# Changing a nanobody against an Actinomadura DUF5318 domain-containing protein

The target, a DUF5318 domain-containing protein from Actinomadura: MRPRLVVDYGLAKRAALAELRSGSLTRDDACDAHPYLLRAAKHHGEPTEAPCPVCERERLTHVTYVYGDELGRYEGRVKATAELAAMDREYGEFRVYVVEVCQSCAWNHLAMSYVLGHGE

The starting nanobody, numbered sequentially rather than by an antibody scheme: EVQLVESGGGLVQPGGSLRLSCAASGFTVSRAIFGWFRQAPGQEREFVALIVAYSGNTDYSDSAKGRFTISRDNAKNTVYLQMNSLKPEDTGVYFCAASLSGGVVPNSELYNYWGQGTQVTVSS

The predicted pose of the binder on its target:
């Protein structure tokens, strides 16, 4: 599996956290994960080693969404990372969005995005 | 209070162009993810384009690629959708959507804030 057009949102996350610490971004605004995202994190989320940057008491969960016209009924669906290798071989070009979520305080942010499809 | 106000819609002939604007207030554009969505009568809202304003990264639906460009102007706190080579199937109400938290994707159900929409009609 060879991801293409990889974007790492780490700099954006760092800047958002700096605004939170300075008070120009409120905790309510930063920790506002949509109820559907929280449900996805609870039922389909994959644990990470990283503690939540806001509450520091919970480890972040990754939720992986796939999107692309060639995915048909799977467009916009949550997938386990283990499924992506098979999808890379089975489908034409599609996008993957990895969202980090804290299930305790509702912090959420894009972690990565990349393109798969027609790989080997 | 967060508000999004779309403008720039109208009637245009096939092959024509329009530029939609989304004026944001109550937050700074540079922190948000913005999406443009559209809805034809009797259909669900369809993803068109997004911009991760913080990084400048963009993504497009297959129908928009090569014809539409999403962009931003941080000084005006405004996001744009430049639409070229318009087709009758592009007809619909175009909505601007935003998430301040940065954890959203092309899935419309994850955006927290929505404008009222602007009508785009492509017809001869």
């Amino acid at each position: 599996m060879r991801p293409r057009l990889v974007v790492d949102y780490g700099l954006a996350k760092r800047a958002a956290l700096a605004e939170l610490r300075s008070g120009s971004l409120t905790r309510d605004d930063a920790c506002d994960a949509h109820p559907y995202l929280l449900r996805a994190a609870k039922h389909h989320g994959e644990p990470t080693e990283a503690p939540c940057p806001v509450c520091e008491r919970e480890r972040l969960t990754h939720v992986t969404y796939v999107y692309g016209d060639e995915l048909g009924r799977y467009e916009g669906r949550v997938k386990a990372t283990a499924e992506l290798a098979a999808m890379d071989r089975e489908y034409g070009e599609f996008r993957v969005y990895v969202v980090e979520v804290c299930q305790s305080c509702a912090w959420n942010h894009l972690a990565m995005s990349y393109v798969l499809g027609h790989g080997e | 209070e967060v508000q999004l106000v779309e403008s720039g819609g109208g009637l245009v002939q096939p092959g024509g162009s329009l530029r939609l604007s989304c004026a944001a207030s109550g937050f700074t554009v540079s922190r948000a993810i913005f999406g443009w969505f559209r809805q034809a009568p009797g259909q669900e809202r369809e993803f068109v384009a997004l911009i991760v304003a913080y990084s400048g990264n963009t993504d497009y639906s297959d129908s928009a690629k090569g014809r539409f460009t999403i962009s931003r102007d941080n000084a005006k706190n405004t996001v744009y959708l430049q639409m070229n080579s318009l087709k009758p199937e592009d007809t619909g109400v175009y909505f601007c959507a935003a998430s301040l938290s940065g954890g959203v994707v092309p899935n419309s159900e994850l955006y927290n804030y929505w404008g009222q929409g602007t009508q785009v009609t492509v017809s001869s």

All structures and binding changes here came from computational prediction, not from measurement.

## Round 1: Ala53 to Gly, Ser55 to Gly

Owing to alanine 53 to glycine and serine 55 to glycine, in the binder's CDR2 loop, the predicted complex strengthened. Ser55 had only grazed target Tyr9, and neither Ala53 nor the glycines made lasting contact, so the contacts did not explain the gain. Both changes were kept.

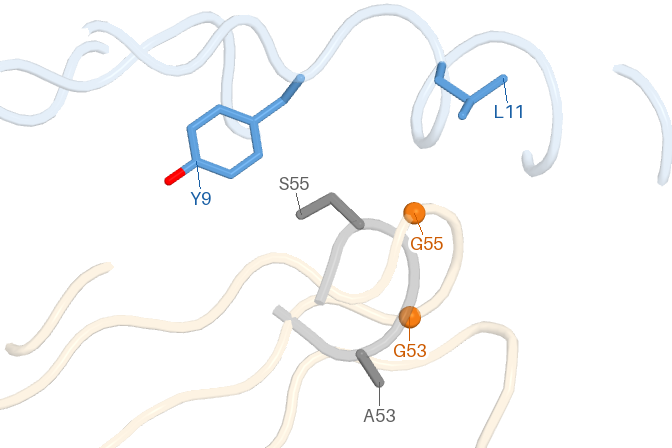
Ala53 to Gly and Ser55 to Gly near target Tyr9 and Leu11, with old side chains gray, new ones orange and target residues blue. Only one of the repeated predictions is pictured each time, with dashes for its possible hydrogen bonds; the description keeps to bonds found in a majority of the models.

## Round 2: Leu100 to His, Asn107 to Phe, Glu109 to Asp

Given leucine 100 to histidine, asparagine 107 to phenylalanine and glutamate 109 to aspartate, all in CDR3, predicted binding rose. His100 lay against target Asp29, as leucine had. Phe107 gave up a backbone hydrogen bond to target Tyr67 but extended its packing to target Tyr65 and Arg77, while Asp109 gained a salt bridge to that arginine. All three were kept, though this round could not divide the credit.

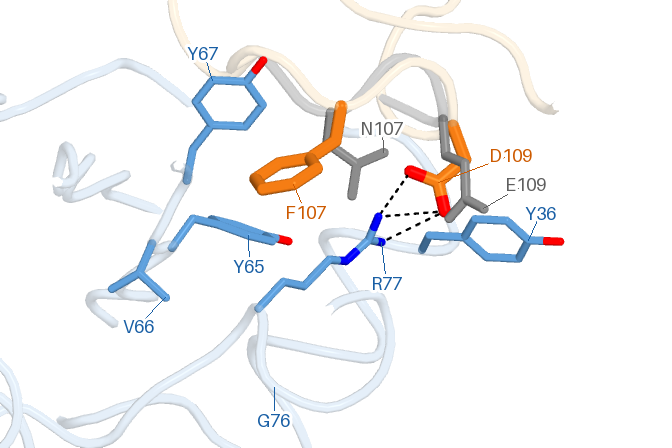
Asn107 to Phe and Glu109 to Asp near target Tyr36, Tyr65, Tyr67 and Arg77.

## Round 3: Ser99 to His

For serine 99 to histidine in CDR3, the computed verdict was destabilizing. Histidine kept serine's hydrogen bond to target Asp32, pressed against that residue and also bonded to target Asn108, but binder Glu44 lost its salt bridge to target Arg73. The ring may have crowded the loop, and serine stayed.

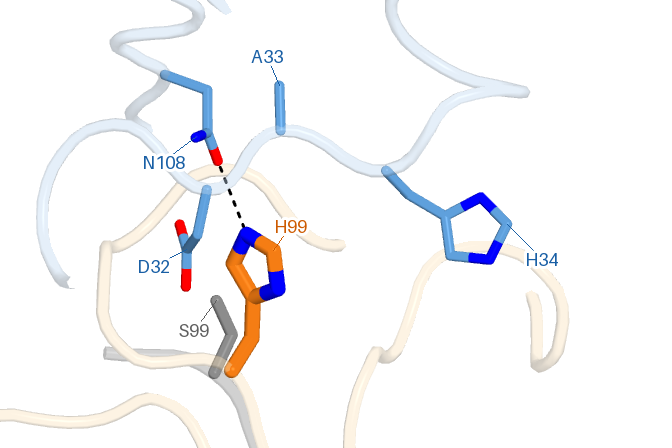
Ser99 to His near target Asp32 and Asn108.

## Round 4: Asp109 to Leu, Asn112 to Tyr

Here aspartate 109 to leucine and asparagine 112 to tyrosine, in CDR3, lowered predicted binding. Tyr112 added packing against target Asp32 and His34, but uncharged Leu109 could not pair with target Arg77, and binder Phe107 lost touch with target Tyr65 and Arg77. Neither change was kept.

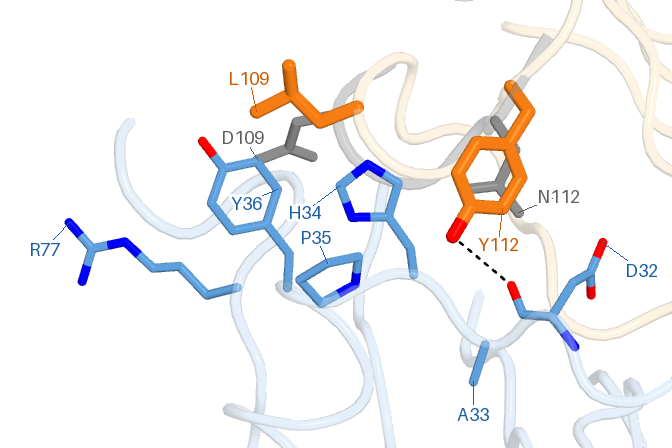
Asp109 to Leu and Asn112 to Tyr near target Asp32, His34, Tyr36 and Arg77.

## Round 5: Gly56 to Asp

Consider glycine 56 to aspartate in CDR2. It left predicted binding about the same. Neither residue made steady contact with the target, and glycine stayed.

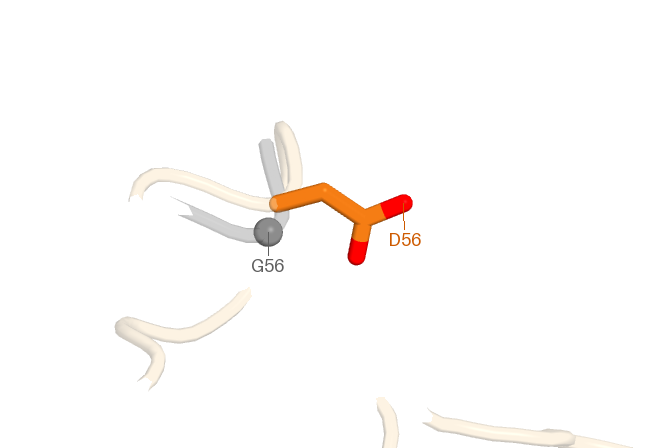
Gly56 to Asp, with no target residue close enough to draw.

## Round 6: Asn112 to Asp

Owing to asparagine 112 to aspartate, the modelled complex weakened greatly. A hydrogen bond to the backbone of target Asp32 gave way to two neighboring negative charges, which probably repelled each other. The salt bridges to target Arg73 and Arg77 also vanished, and the change was dropped.

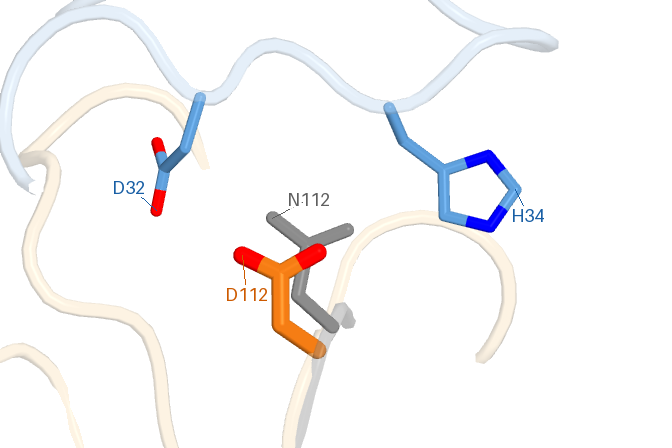
Asn112 to Asp near target Asp32 and His34.

## Round 7: Tyr54 to Phe, Pro106 to Ser

Given tyrosine 54 to phenylalanine in CDR2 and proline 106 to serine in CDR3, predicted binding fell sharply. Tyr54 had rested against target Leu11, Ala12 and Ala15, and Pro106 against target Tyr67 and Tyr97. The variant could not be placed reliably on the target, leaving no new contacts to interpret, and was discarded.

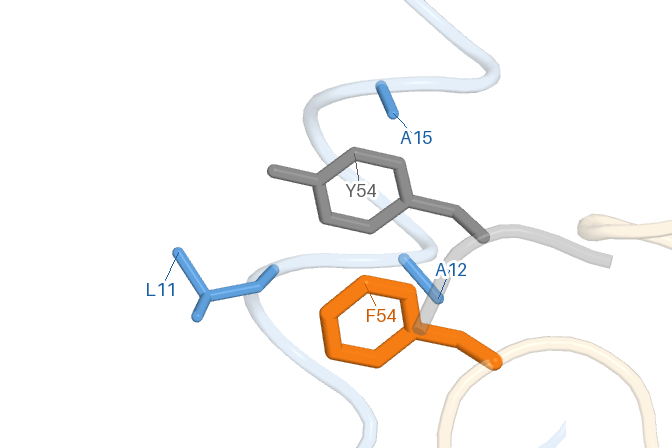
Tyr54 to Phe near target Leu11, Ala12 and Ala15.

## Round 8: Val104 to Leu

For valine 104 to leucine in CDR3, the computed verdict was weaker binding. Valine had brushed target Asn108 and Leu110, and leucine brushed only the latter. Binder Glu44 lost its salt bridge, but the local contacts explained little. Valine stayed.

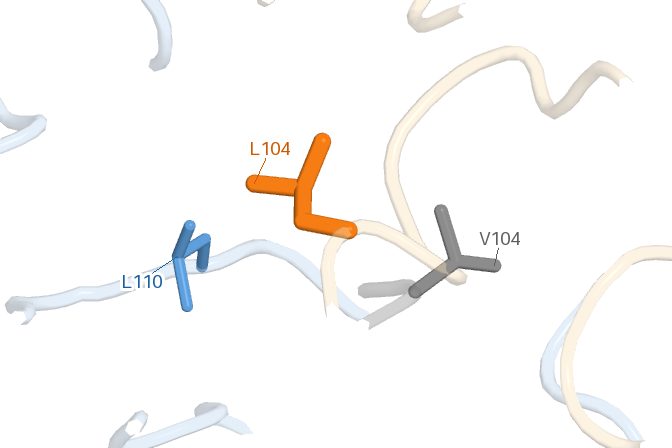
Val104 to Leu near target Leu110.

## Round 9: Ser101 to Gly

Here serine 101 to glycine in CDR3 raised predicted binding greatly. Serine had touched target Ala30 and hydrogen-bonded to target Asp32 and Asn108. Glycine bonded to Asp32 through its backbone instead, and binder His100 joined it as Ser99 let go. Binder Gly102 gained a backbone-to-backbone bond with target Asn108, and binder Asp62 bonded to the backbone of target Asp69. Removing the side chain probably let the loop's main chain fit more closely. This became the best design so far.

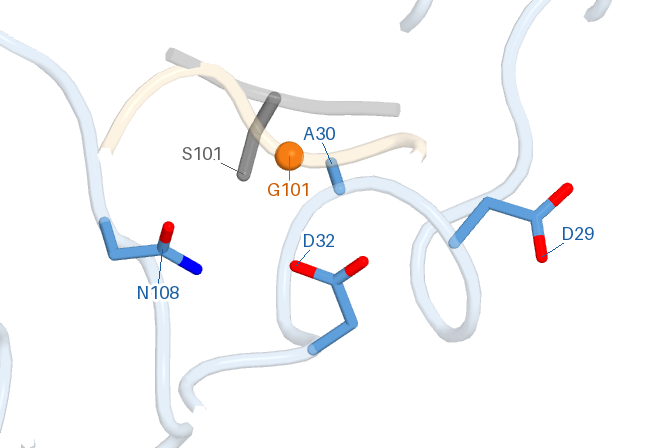
Ser101 to Gly near target Ala30, Asp32 and Asn108.

## Round 10: Phe107 to Ile

Take phenylalanine 107 to isoleucine. It hurt predicted binding. Isoleucine kept target Tyr65 and reached Gly76 but lost Tyr67 and Arg77, and binder Asp109 lost its salt bridge. The flat ring seemed to span this patch better, and it stayed.

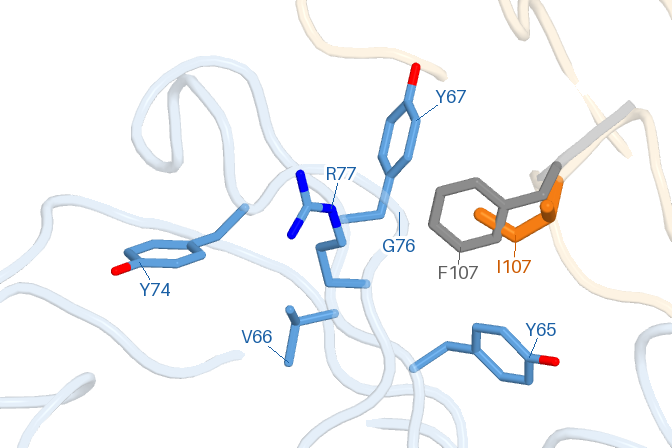
Phe107 to Ile near target Tyr65, Tyr67, Gly76 and Arg77.

## Round 11: Leu110 to Thr

With leucine 110 to threonine in the binder's CDR3, the modelled complex held about as before. Leucine had packed against target Tyr36, Leu37 and Tyr65, whereas threonine only skimmed His34 and Tyr65. New contact between binder Phe107 and target Val66 may have compensated. Leucine stayed.

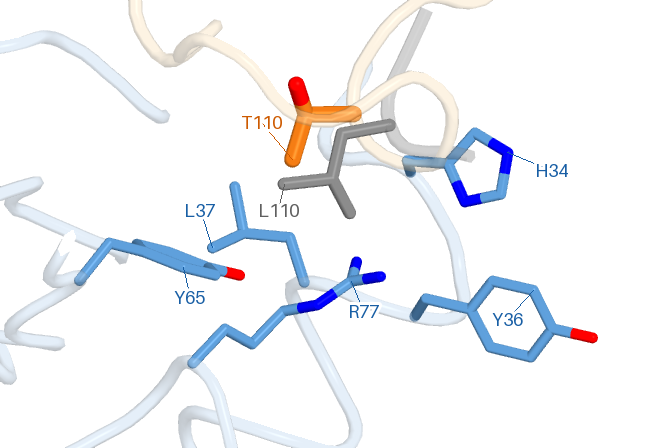
Binder Leu110 to Thr near target His34, Tyr36, Leu37 and Tyr65.

## Round 12: Tyr54 to Ile, Gly101 to Tyr, Leu110 to Ser

Given tyrosine 54 to isoleucine, glycine 101 to tyrosine and leucine 110 to serine, predicted binding dropped steeply. Ile54 kept target Ala12 but lost Ala15. Tyr101 traded the backbone bond to target Asp32 for packing against Ala16 and Leu25, and Ser110 merely grazed target His34. No single change could be blamed, and none was kept.

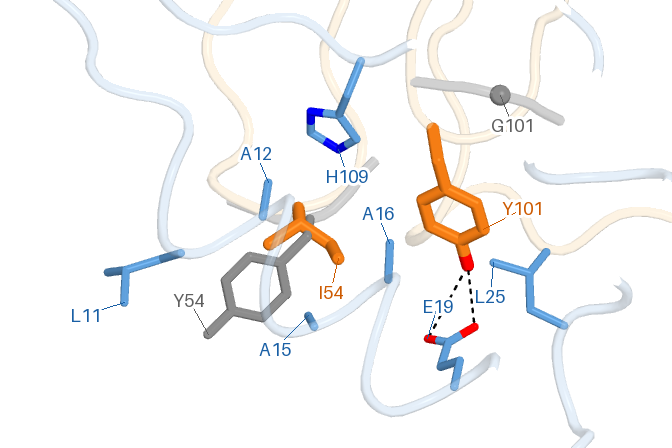
Tyr54 to Ile and Gly101 to Tyr near target Ala12, Ala15, Ala16 and Leu25.

## Round 13: His100 to Leu, Phe107 to Asn, Asp109 to Glu

For histidine 100 to leucine, phenylalanine 107 to asparagine and aspartate 109 to glutamate, the computed verdict was strongly destabilizing. Reversing round 2 removed a backbone bond to target Asp32, the ring's packing and the salt bridge to target Arg77, though Asn107 regained its bond to target Tyr67. The reversal was discarded.

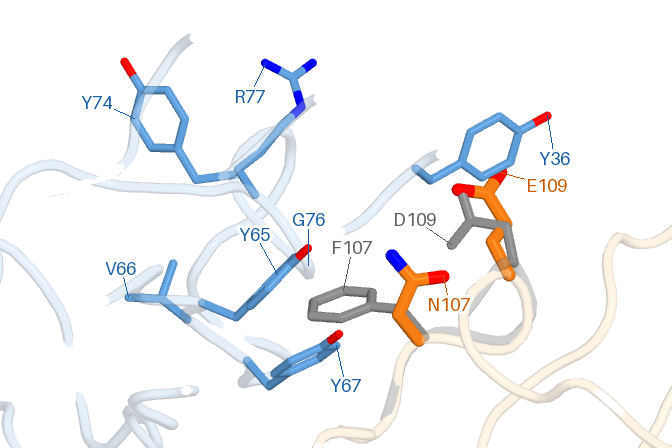
Phe107 to Asn and Asp109 to Glu near target Tyr36, Tyr65, Tyr67 and Arg77.

## Round 14: Asp59 to Leu, Asp109 to Val

Here aspartate 59 to leucine in CDR2 and aspartate 109 to valine lowered predicted binding greatly. Leu59 touched target Tyr97 but lost the hydrogen bond to it and the salt bridge to target Arg95. Val109 lost the bridge to target Arg77. Removing both charge pairs was the likely cost, and both aspartates stayed.

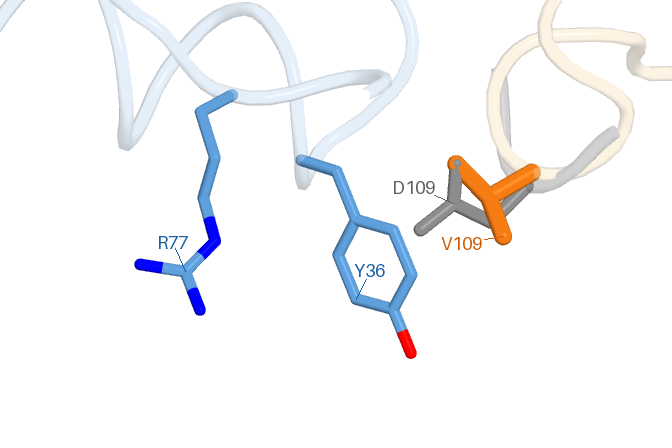
Asp109 to Val near target Tyr36 and Arg77.

## Round 15: Phe107 to Asp, Asp109 to Trp

Consider phenylalanine 107 to aspartate with aspartate 109 to tryptophan. The pair hurt predicted binding badly. Asp107 contacted only target Tyr67, and Trp109 kept target His34 and Tyr36 without the salt bridge. Neither engaged target Arg77, which probably contributed, and neither was kept.

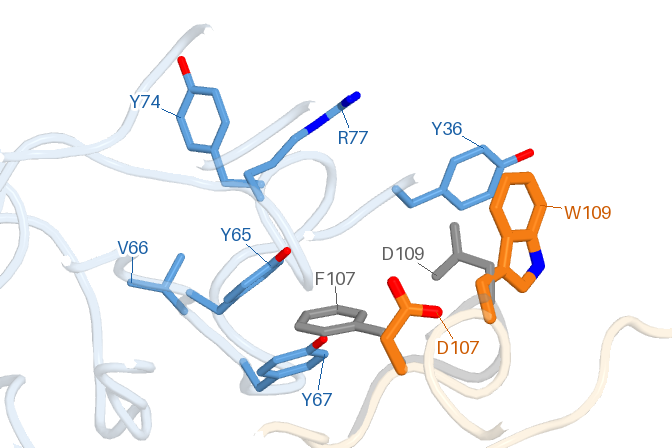
Phe107 to Asp and Asp109 to Trp near target Tyr36, Tyr65, Tyr67 and Arg77.

## Round 16: Gly101 to Ser, Val105 to Phe

Owing to glycine 101 to serine and valine 105 to phenylalanine in CDR3, the predicted complex weakened greatly. Phe105 added target Val99 to valine's contacts with Tyr65 and Tyr97. However, Ser101 bonded to the backbone of target Asn108 instead of to Asp32, and binder Phe107 and Asp109 lost target Arg77. The loop may have shifted, and both changes were dropped.

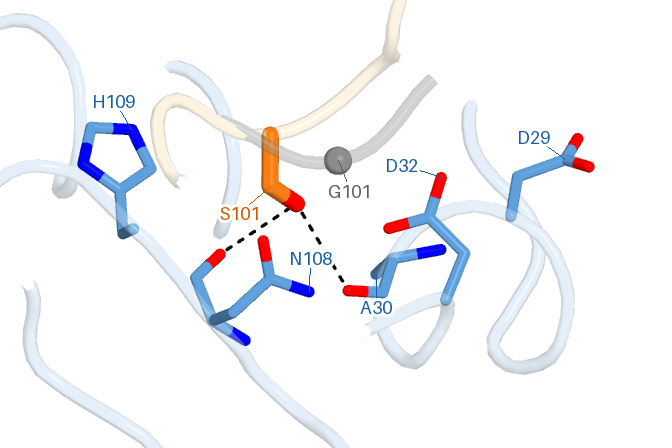
Gly101 to Ser near target Asp32 and Asn108.

## Round 17: His100 to Leu

Given histidine 100 to leucine alone, predicted binding fell sharply. Both residues lay against target Asp29, but leucine lost the backbone bond to target Asp32, although binder Ser99 regained a bond there. Polar histidine probably suited this acidic patch better, and it stayed.

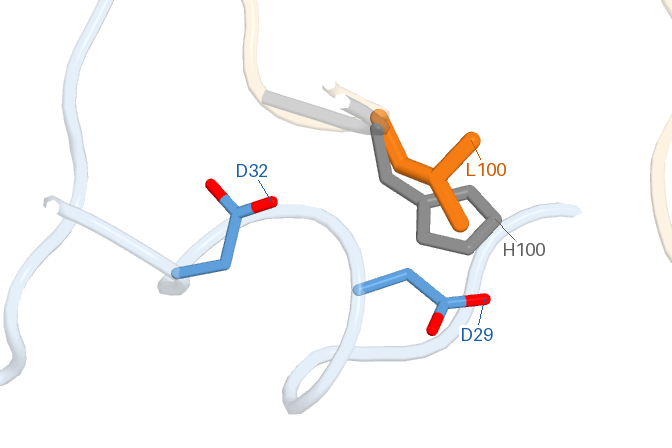
His100 to Leu near target Asp29 and Asp32.

## Round 18: Gly103 to Phe

For glycine 103 to phenylalanine in CDR3, the computed verdict was much weaker binding. The ring reached target Leu37, Tyr65 and Val99, but the backbone bond to target Asn108 disappeared, as did binder Gly101's bond to target Asp32. Added packing apparently could not replace a close backbone fit, and glycine stayed.

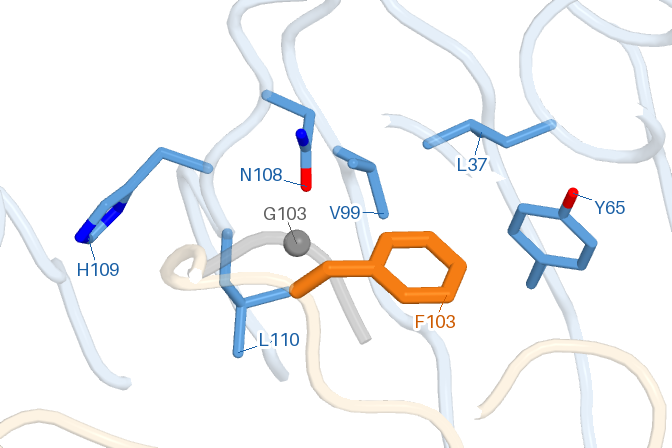
Gly103 to Phe near target Leu37, Tyr65, Val99 and Asn108.

## The final design

The best design overall came from round 9 and also carried the changes of rounds 1 and 2. It was predicted to bind far better than the start, with a confidently modelled interface.

Its sequence: EVQLVESGGGLVQPGGSLRLSCAASGFTVSRAIFGWFRQAPGQEREFVALIVGYGGNTDYSDSAKGRFTISRDNAKNTVYLQMNSLKPEDTGVYFCAASHGGGVVPFSDLYNYWGQGTQVTVSS

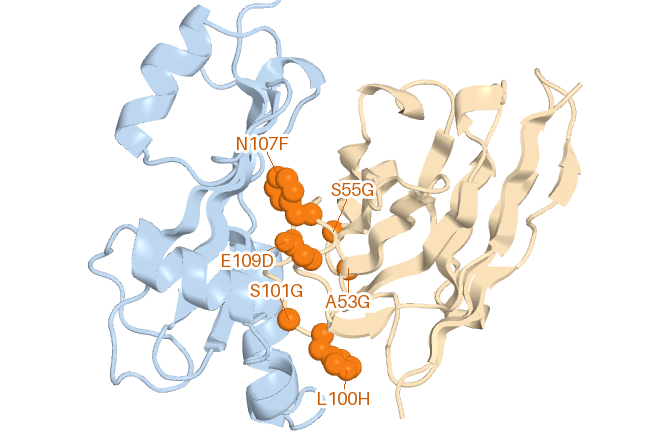
The final complex, with the target pale blue, the binder pale orange and side chains that differ from the start as orange spheres.

## What this target wants from a binder

The predictions favored a CDR3 with histidine at 100 and glycines at 101 to 103, its backbone bonding to target Asp32, Asn108 and Leu110. They favored an aromatic ring at binder 107 against target Tyr65, Tyr67 and Arg77, and neutral asparagine at 112 beside target Asp32. Binder aspartates 59 and 109, paired with target Arg95 and Arg77, also appeared valuable, though neither was changed alone.

Binder Val105 and Pro106 covered the target's strand tyrosines, and Tyr54 met its helical alanines. Binder Arg31 and Lys65 formed salt bridges to target Glu19 and Glu93 but were never varied.

The predictions disfavored larger side chains at binder positions 99, 103 and 104, leucine at 100, negative charge at 112, and variants that lost hold of target Arg77.